# Nanobody design against a putative pterin-4-alpha-carbinolamine dehydratase

The target was a putative pterin-4-alpha-carbinolamine dehydratase, possibly a single domain of the full protein. The site was a patch of helices, with adjoining strand and loop residues.

Target sequence: MTDLSQKHCVPCEGGDPPLTEEEEDGLIKKVNGWFLLRDGEHKIRKVFKLKSFKEAMRLVNSIATIAEKEGHHPDIYIFYNKVQIELFTHAVGGLSENDFIMASKIDLI

Starting nanobody: QVQLVESGGGLVQPGGSLRLSCAASGFSLDDKAMYWVRQAPGKGPEWLSHMGAITGTTKYTDSVKGRFTISRDNAKNTLYLQMNSLKPDDTAVYYCVAVDLVDPSLDYWGQGTQVTVSS

The predicted pose of the binder on its target:
């Protein structure tokens, strides 16, 4: 069983296909508390509720640094003490393994 | 300056229990992700358990899941590993590790505590 948090994101080429639904179903089991959304371009989402705005920003800044290091960036939504993270890959028009690698790294913060 | 000091190791019979402690100084435990890592003779390090600083997520490798529990006491700035149902294969030096998931050059390791499980 491959530990996704030990992997690194690789650039996706335009025109590469997104993951199949079978691949998505396999990978979602390797991350914690992420929801698969398939009502359009496929993405994964997790919502964190923190004790304070300060703690929400600690999480956001940690995610930002990991994202810069990996070259793969989530959509980040901040609602006071709640942080919603969405991951998908524009270049493929859906989900790639990079999205799940990032989710697994975010789970370890 | 940062220090991690493990204690609580020793000789224990198979099926027994031990609680390891890791006293931290120079930083607050709730500011860093913490791991327990063990190294048995002739083997590479095994990263057993994780506690996220912010997410509160705990994670265990399959070999210890259900037997070991990571916890912390912020008032004492101390991390714990409760080890139950110990097996001879658990014999190793146990380290606590403070990991900066953003910059791994900032990882700090304790000196380790020996656990020996034998009849």
């Amino acid at each position: 069983m491959t530990d996704l948090s030990q992997k690194h994101c690789v650039p996706c080429e335009g025109g590469d296909p997104p993951l199949t639904e079978e691949e998505e179903d396999g990978l979602i089991k390797k991350v914690n508390g992420w929801f698969l959304l398939r009502d359009g371009e496929h993405k994964i989402r997790k919502v964190f509720k923190l004790k304070s705005f300060k703690e929400a920003m600690r999480l956001v800044n940690s995610i930002a640094t990991i994202a810069e290091k990996e070259g793969h960036h989530p959509d980040i939504y901040i609602f006071y003490n709640k942080v919603q993270i969405e991951l998908f890959t524009h270049a493929v028009g859906g989900l790639s393994e990079n999205d799940f690698i990032m989710a697994s790294k975010i789970d370890l913060i | 300056q940062v220090q991690l000091v493990e204690s609580g190791g020793g000789l224990v019979q198979p099926g027994g229990s031990l609680r390891l402690s890791c006293a931290a100084s120079g930083f607050s435990l709730d500011d860093k992700a913490m791991y327990w890592v063990r190294q048995a003779p002739g083997k590479g390090p095994e990263w057993l358990s994780h506690m996220g600083a912010i997410t509160g997520t705990t994670k265990y490798t399959d070999s210890v899941k259900g037997r070991f529990t990571i916890s912390r006491d912020n008032a004492k700035n101390t991390l714990y590993l409760q080890m139950n149902s110990l097996k001879p294969d658990d014999t190793a030096v146990y380290y606590c590790v403070a990991v900066d998931l953003v910059d791994p050059s900032l990882d700090y390791w304790g000196q380790g505590t020996q656990v020996t499980v034998s009849s």

Residues were numbered sequentially along each chain, not by an antibody scheme. All structures and binding effects here came from computation, and none was measured. The starting nanobody could not be placed on the target with confidence.

## The CDR3 edges and CDR1

Trial 1 changed D to E at binder position 107, in CDR3, and the design was predicted to bind better. A credible pose emerged, with E107 lightly brushing target M1 and Q6. The longer side chain may have helped it reach the target's N-terminus, though such faint contact was a thin explanation. This became the running best.

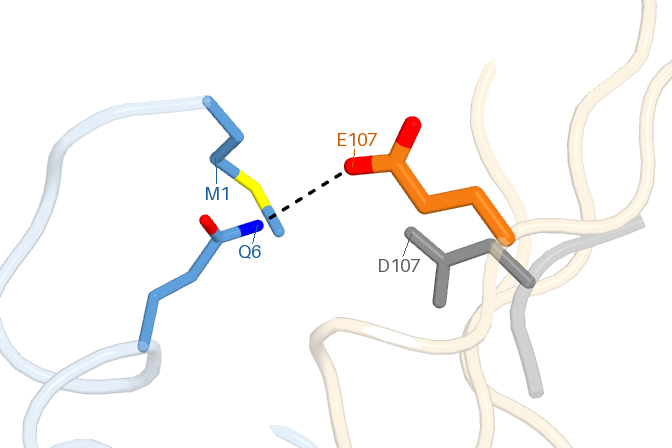
D to E at position 107 near target M1 and Q6, with the old binder laid onto the new pose, the old side chain gray, the new one orange and target residues blue. Dashes in these pictures mark polar contacts in a single prediction; some don't hold up in repeat predictions, and the text doesn't count them.

Trial 2, D to N at position 31 in CDR1, left predicted binding about the same. A salt bridge to target R58 became a hydrogen bond, suggesting that a neutral polar partner could serve here. The running best kept D31.

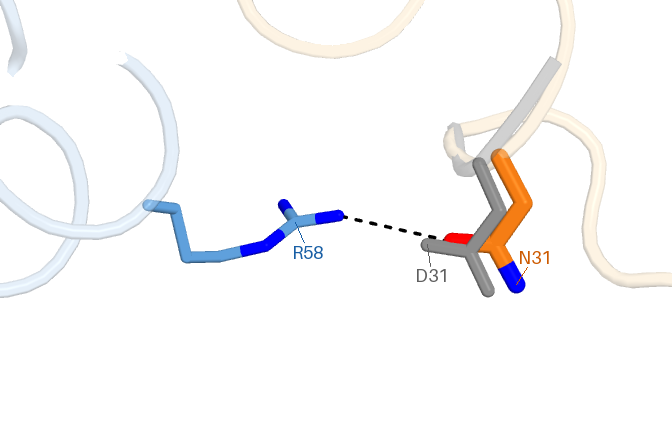
D to N at position 31, with target R58.

In trial 3, S to A at position 28 in CDR1 gave a design predicted to bind better. Neither residue made lasting contact with the target, so the contacts did not explain the gain. A28 was carried forward.

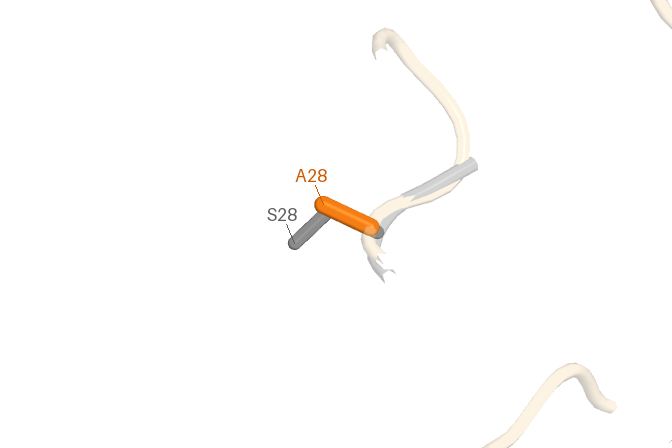
S to A at position 28, with no target residue close enough to draw.

Trial 4 changed S to R at position 105 in CDR3, and the design was predicted to bind far worse. Neither side chain steadily touched the target, but the pose shifted. Binder D30 traded its salt bridge with target R58 for one with K51, and binder H50 gained packing and a hydrogen bond with target L108. Meanwhile, binder A33 left target L108 and binder Y35 left target M1. The cost probably lay in this rearrangement, and S105 stayed.

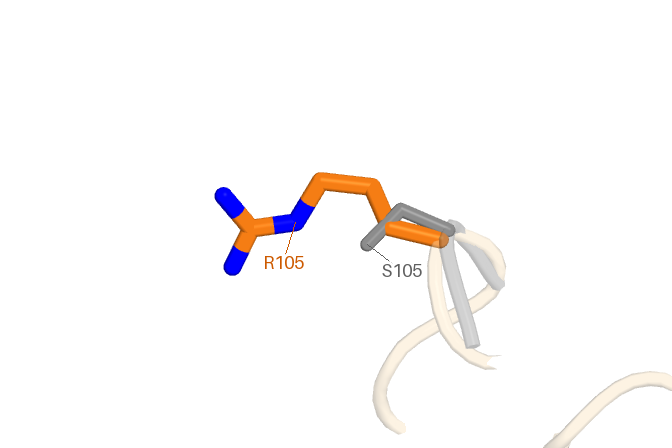
S to R at position 105, with the old binder laid onto the new pose and no target residue close enough to draw.

## CDR2 and the target's C-terminus

With G to S at position 52 in CDR2, trial 5 was predicted to bind far worse. The glycine had grazed target L108 and I109, the end of the chain; with serine, no reliable pose remained. The change was dropped.

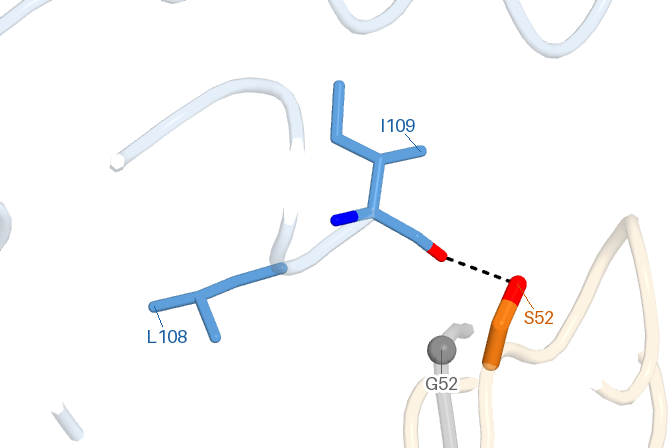
G to S at position 52, with target L108 and I109.

Trial 6 tried G to A at position 52, and this design was predicted to bind better. Alanine kept the light contact with target L108 and I109 and extended it to target D107. A methyl group evidently fitted, so serine's problem may have been its hydroxyl beside these hydrophobic residues. A52 joined the running best.

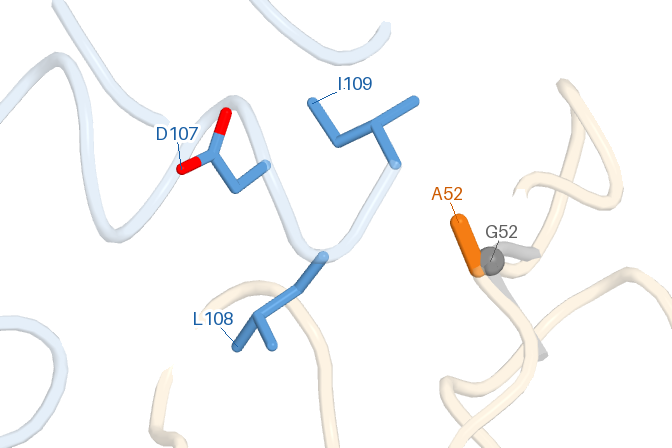
G to A at position 52, with target D107, L108 and I109.

Next door, trial 7 changed A to G at position 53 and was predicted to bind far worse. The alanine's backbone had hydrogen-bonded to the backbones of target L108 and I109, whereas glycine held only L108. Binder A52 settled against that leucine, but binder P104 lost it. Glycine's flexibility may have loosened the backbone pairing, and A53 was retained.

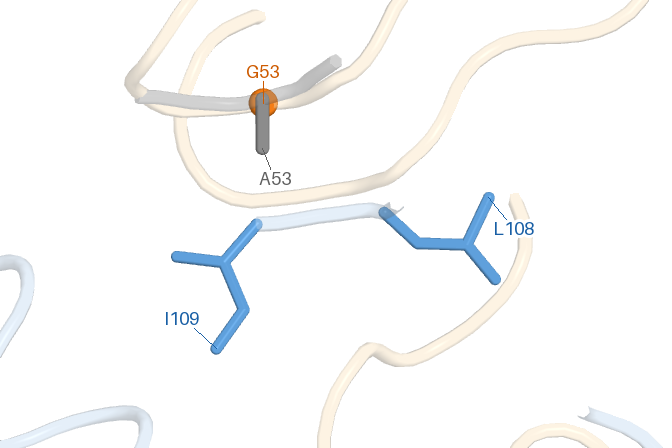
A to G at position 53, with target L108 and I109.

## The loops around target M1, K69 and I109

Trial 8 combined Y to H at position 35 in CDR1 with V to I at position 102 in CDR3, and the pair was predicted to bind worse. H35 rested against target M1 as the tyrosine had. I102 kept valine's packing and backbone hydrogen bond with target K69 and also reached T65, while binder P104 gained a backbone hydrogen bond to target Q6. These added contacts did not explain the decline, which could not be assigned to either change. Neither was kept.

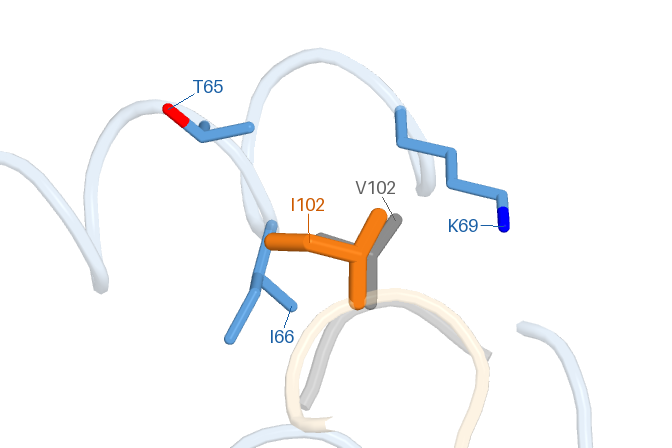
V to I at position 102, with target T65, I66 and K69.

For trial 9, T to W at position 55 in CDR2, the prediction was far worse binding. Threonine had nestled against target F48 and I109 and paired with the I109 backbone. With tryptophan the pose became uncertain, plausibly because the large ring could not fit there. T55 remained.

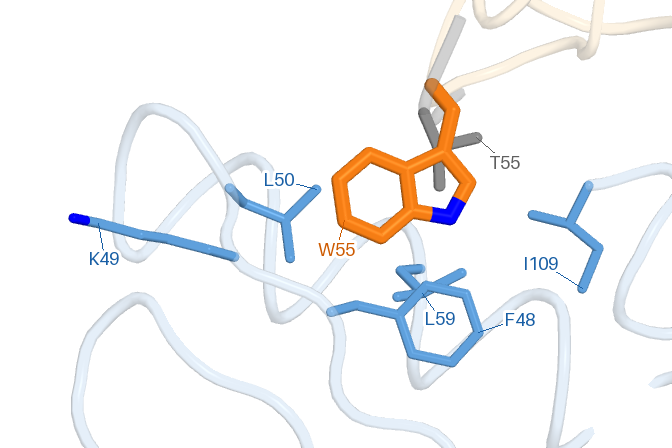
T to W at position 55, with target F48, K49, L50, L59 and I109.

Trial 10, A to K at position 53, was predicted to bind far worse. Where alanine had paired with the backbone of target L108 and I109, lysine left no dependable pose. Together with the glycine result, this suggested a need for a small residue that still restrains the backbone. The lysine was discarded.

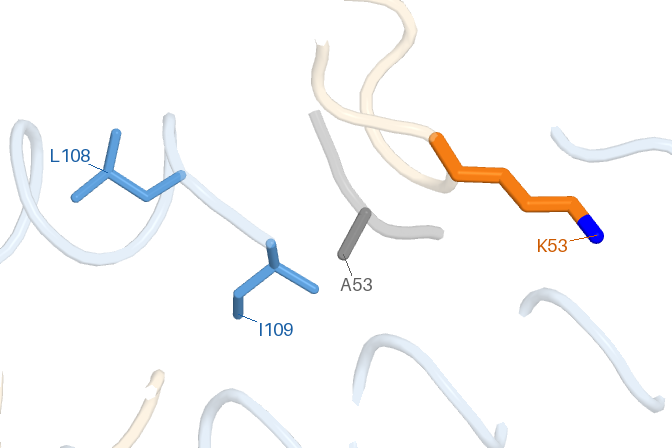
A to K at position 53, with target L108 and I109.

Trial 11 paired T to I at position 57 in CDR2 with V to L at position 102, yielding a design predicted to bind better. T57 had only skimmed target N32, whereas I57 lay against target F48, and binder T55 gained contact with target L59. L102 kept the backbone hydrogen bond to target K69 but lost valine's packing there. Fuller hydrophobic contact around F48 was a plausible reason, although neither change was tested alone. Both entered the running best.

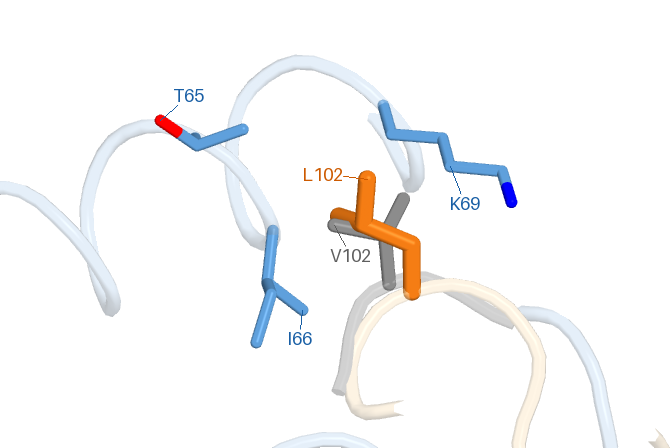
V to L at position 102, with target T65, I66 and K69.

In trial 12, T to I at position 55 came with D to E at position 103 in CDR3, and the design was predicted to bind far worse. I55 preserved threonine's contacts with target F48, L59 and I109. E103 formed a salt bridge with target K69, which aspartate had only grazed, and binder L102 reached target T65 and I66. However, binder I57 came away from target F48. Crowding from I55 might have caused that, but the effects of the changes could not be separated. Both were dropped.

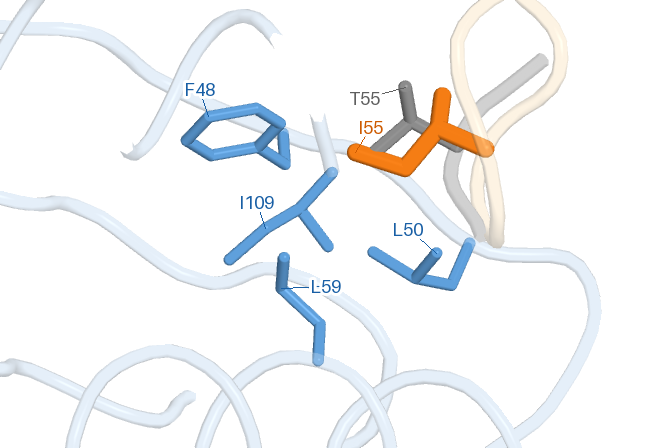
T to I at position 55, with target F48, L50, L59 and I109.

## CDR3 along the target's helices

Trial 13 revisited S to R at position 105, and the design was predicted to bind about as well as the running best. Arginine leaned against target Q6, which serine had scarcely reached, while binder V99 lost target M1. The contrast with trial 4 suggested that the intervening changes had made the pose more tolerant. S105 stayed.

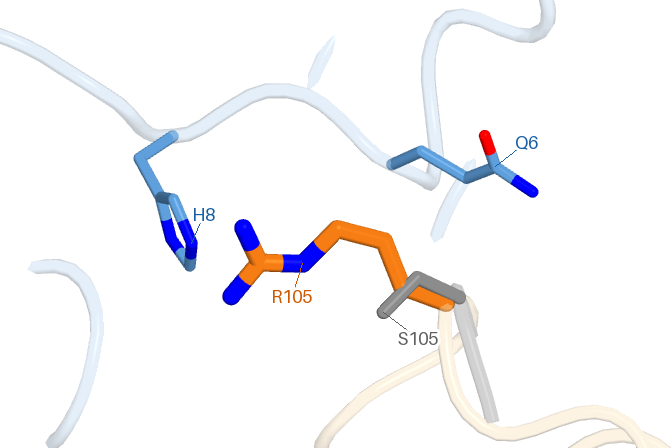
S to R at position 105, with target Q6 and H8.

Trial 14 introduced A to Y at position 33 in CDR1 and L to Y at position 101 in CDR3; it was predicted to bind far worse. Both positions still touched target L108, and Y101 added packing with target S62 and I109 and a hydrogen bond to S62. But binder W47 and V99 lost target M1, binder P104 lost target S5, and binder D30 came near the like-charged target E55. The added bulk may have pried the binder from the target's N-terminus. Neither tyrosine was kept.

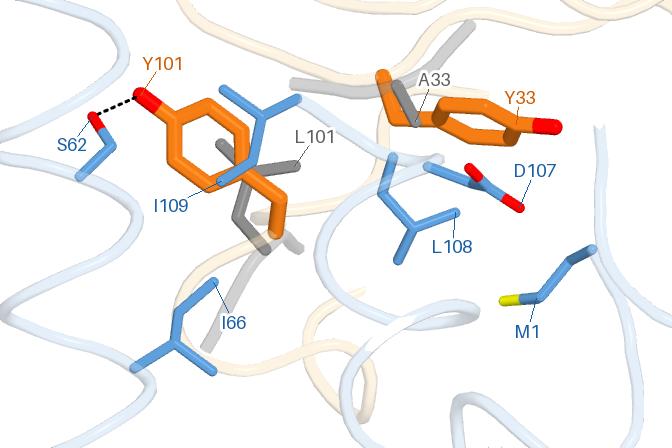
L to Y at position 101 and A to Y at position 33, with target M1, S62, I66, D107, L108 and I109.

Trial 15, L to I at position 101, made little difference to predicted binding. Isoleucine touched target I109 as well as L108, and binder L102 met target I66. Binder D30 again approached target E55, and repulsion may have offset the extra packing. The running best kept L101.

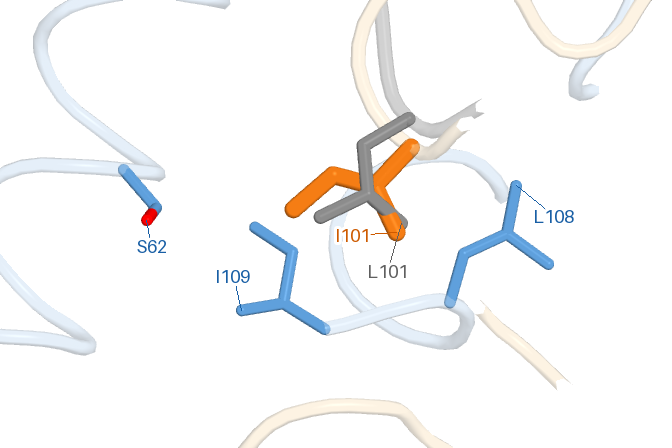
L to I at position 101, with target S62, L108 and I109.

Trial 16 changed T to N at position 58 in CDR2 and L to R at position 102, and was predicted to bind worse. Position 58 still only brushed target N32. R102 kept the backbone hydrogen bond to target K69 and added contact with T65. A positive charge near that lysine may have been unfavorable, but the asparagine could also have contributed. Neither change was adopted.

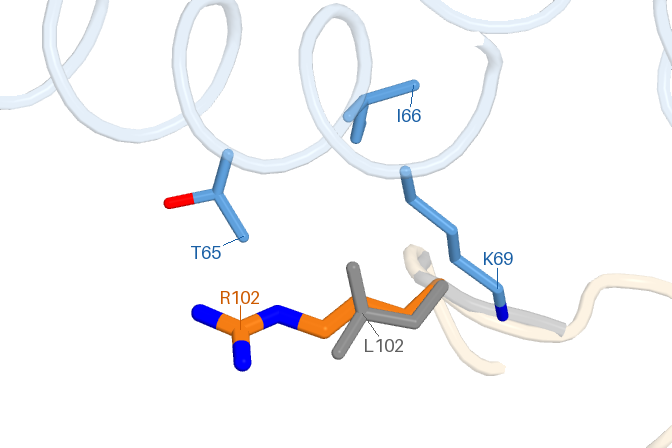
L to R at position 102, with target T65, I66 and K69.

## The whole interface

The overall best came from trial 11 and carried S to A at position 28, G to A at 52, T to I at 57, V to L at 102 and D to E at 107. It had a confident pose and was predicted to bind far better than the start.

Final nanobody: QVQLVESGGGLVQPGGSLRLSCAASGFALDDKAMYWVRQAPGKGPEWLSHMAAITGITKYTDSVKGRFTISRDNAKNTLYLQMNSLKPDDTAVYYCVAVDLLDPSLEYWGQGTQVTVSS

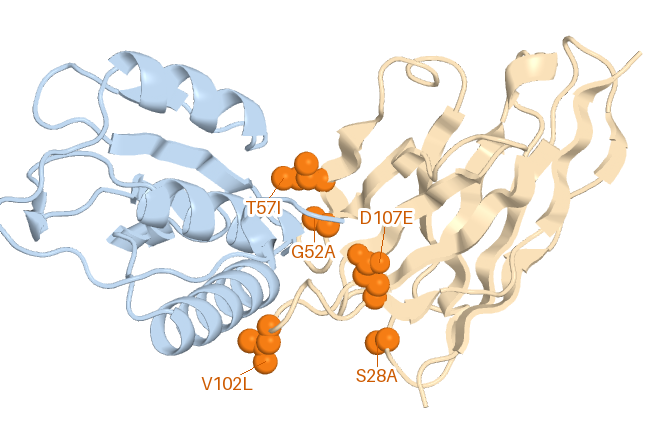
The final complex, with the target pale blue, the binder pale orange and side chains that differ from the start as orange spheres.

The predictions favored a CDR2 that paired with the backbone of target L108 and I109 through binder A53, I54 and T55, with alanine at 52 and 53 and a compact threonine at 55. Binder I54, T55 and I57 covered the hydrophobic patch of target F48, L59 and I109, while binder A33, L101 and P104 surrounded target L108.

Around this core, the favored design met target R58 with acidic D30 and D31, though asparagine also served at 31. It held target M1 with the hydrophobic faces of Y35, W47 and V99 and a hydrogen bond from E107, and bonded to target K69 through the backbone of L102.

The predictions disfavored serine at binder position 52, glycine or lysine at 53, tryptophan at 55, and tyrosines at 33 and 101 together. New contacts tended not to pay when established ones with target M1, F48 or L108 were lost.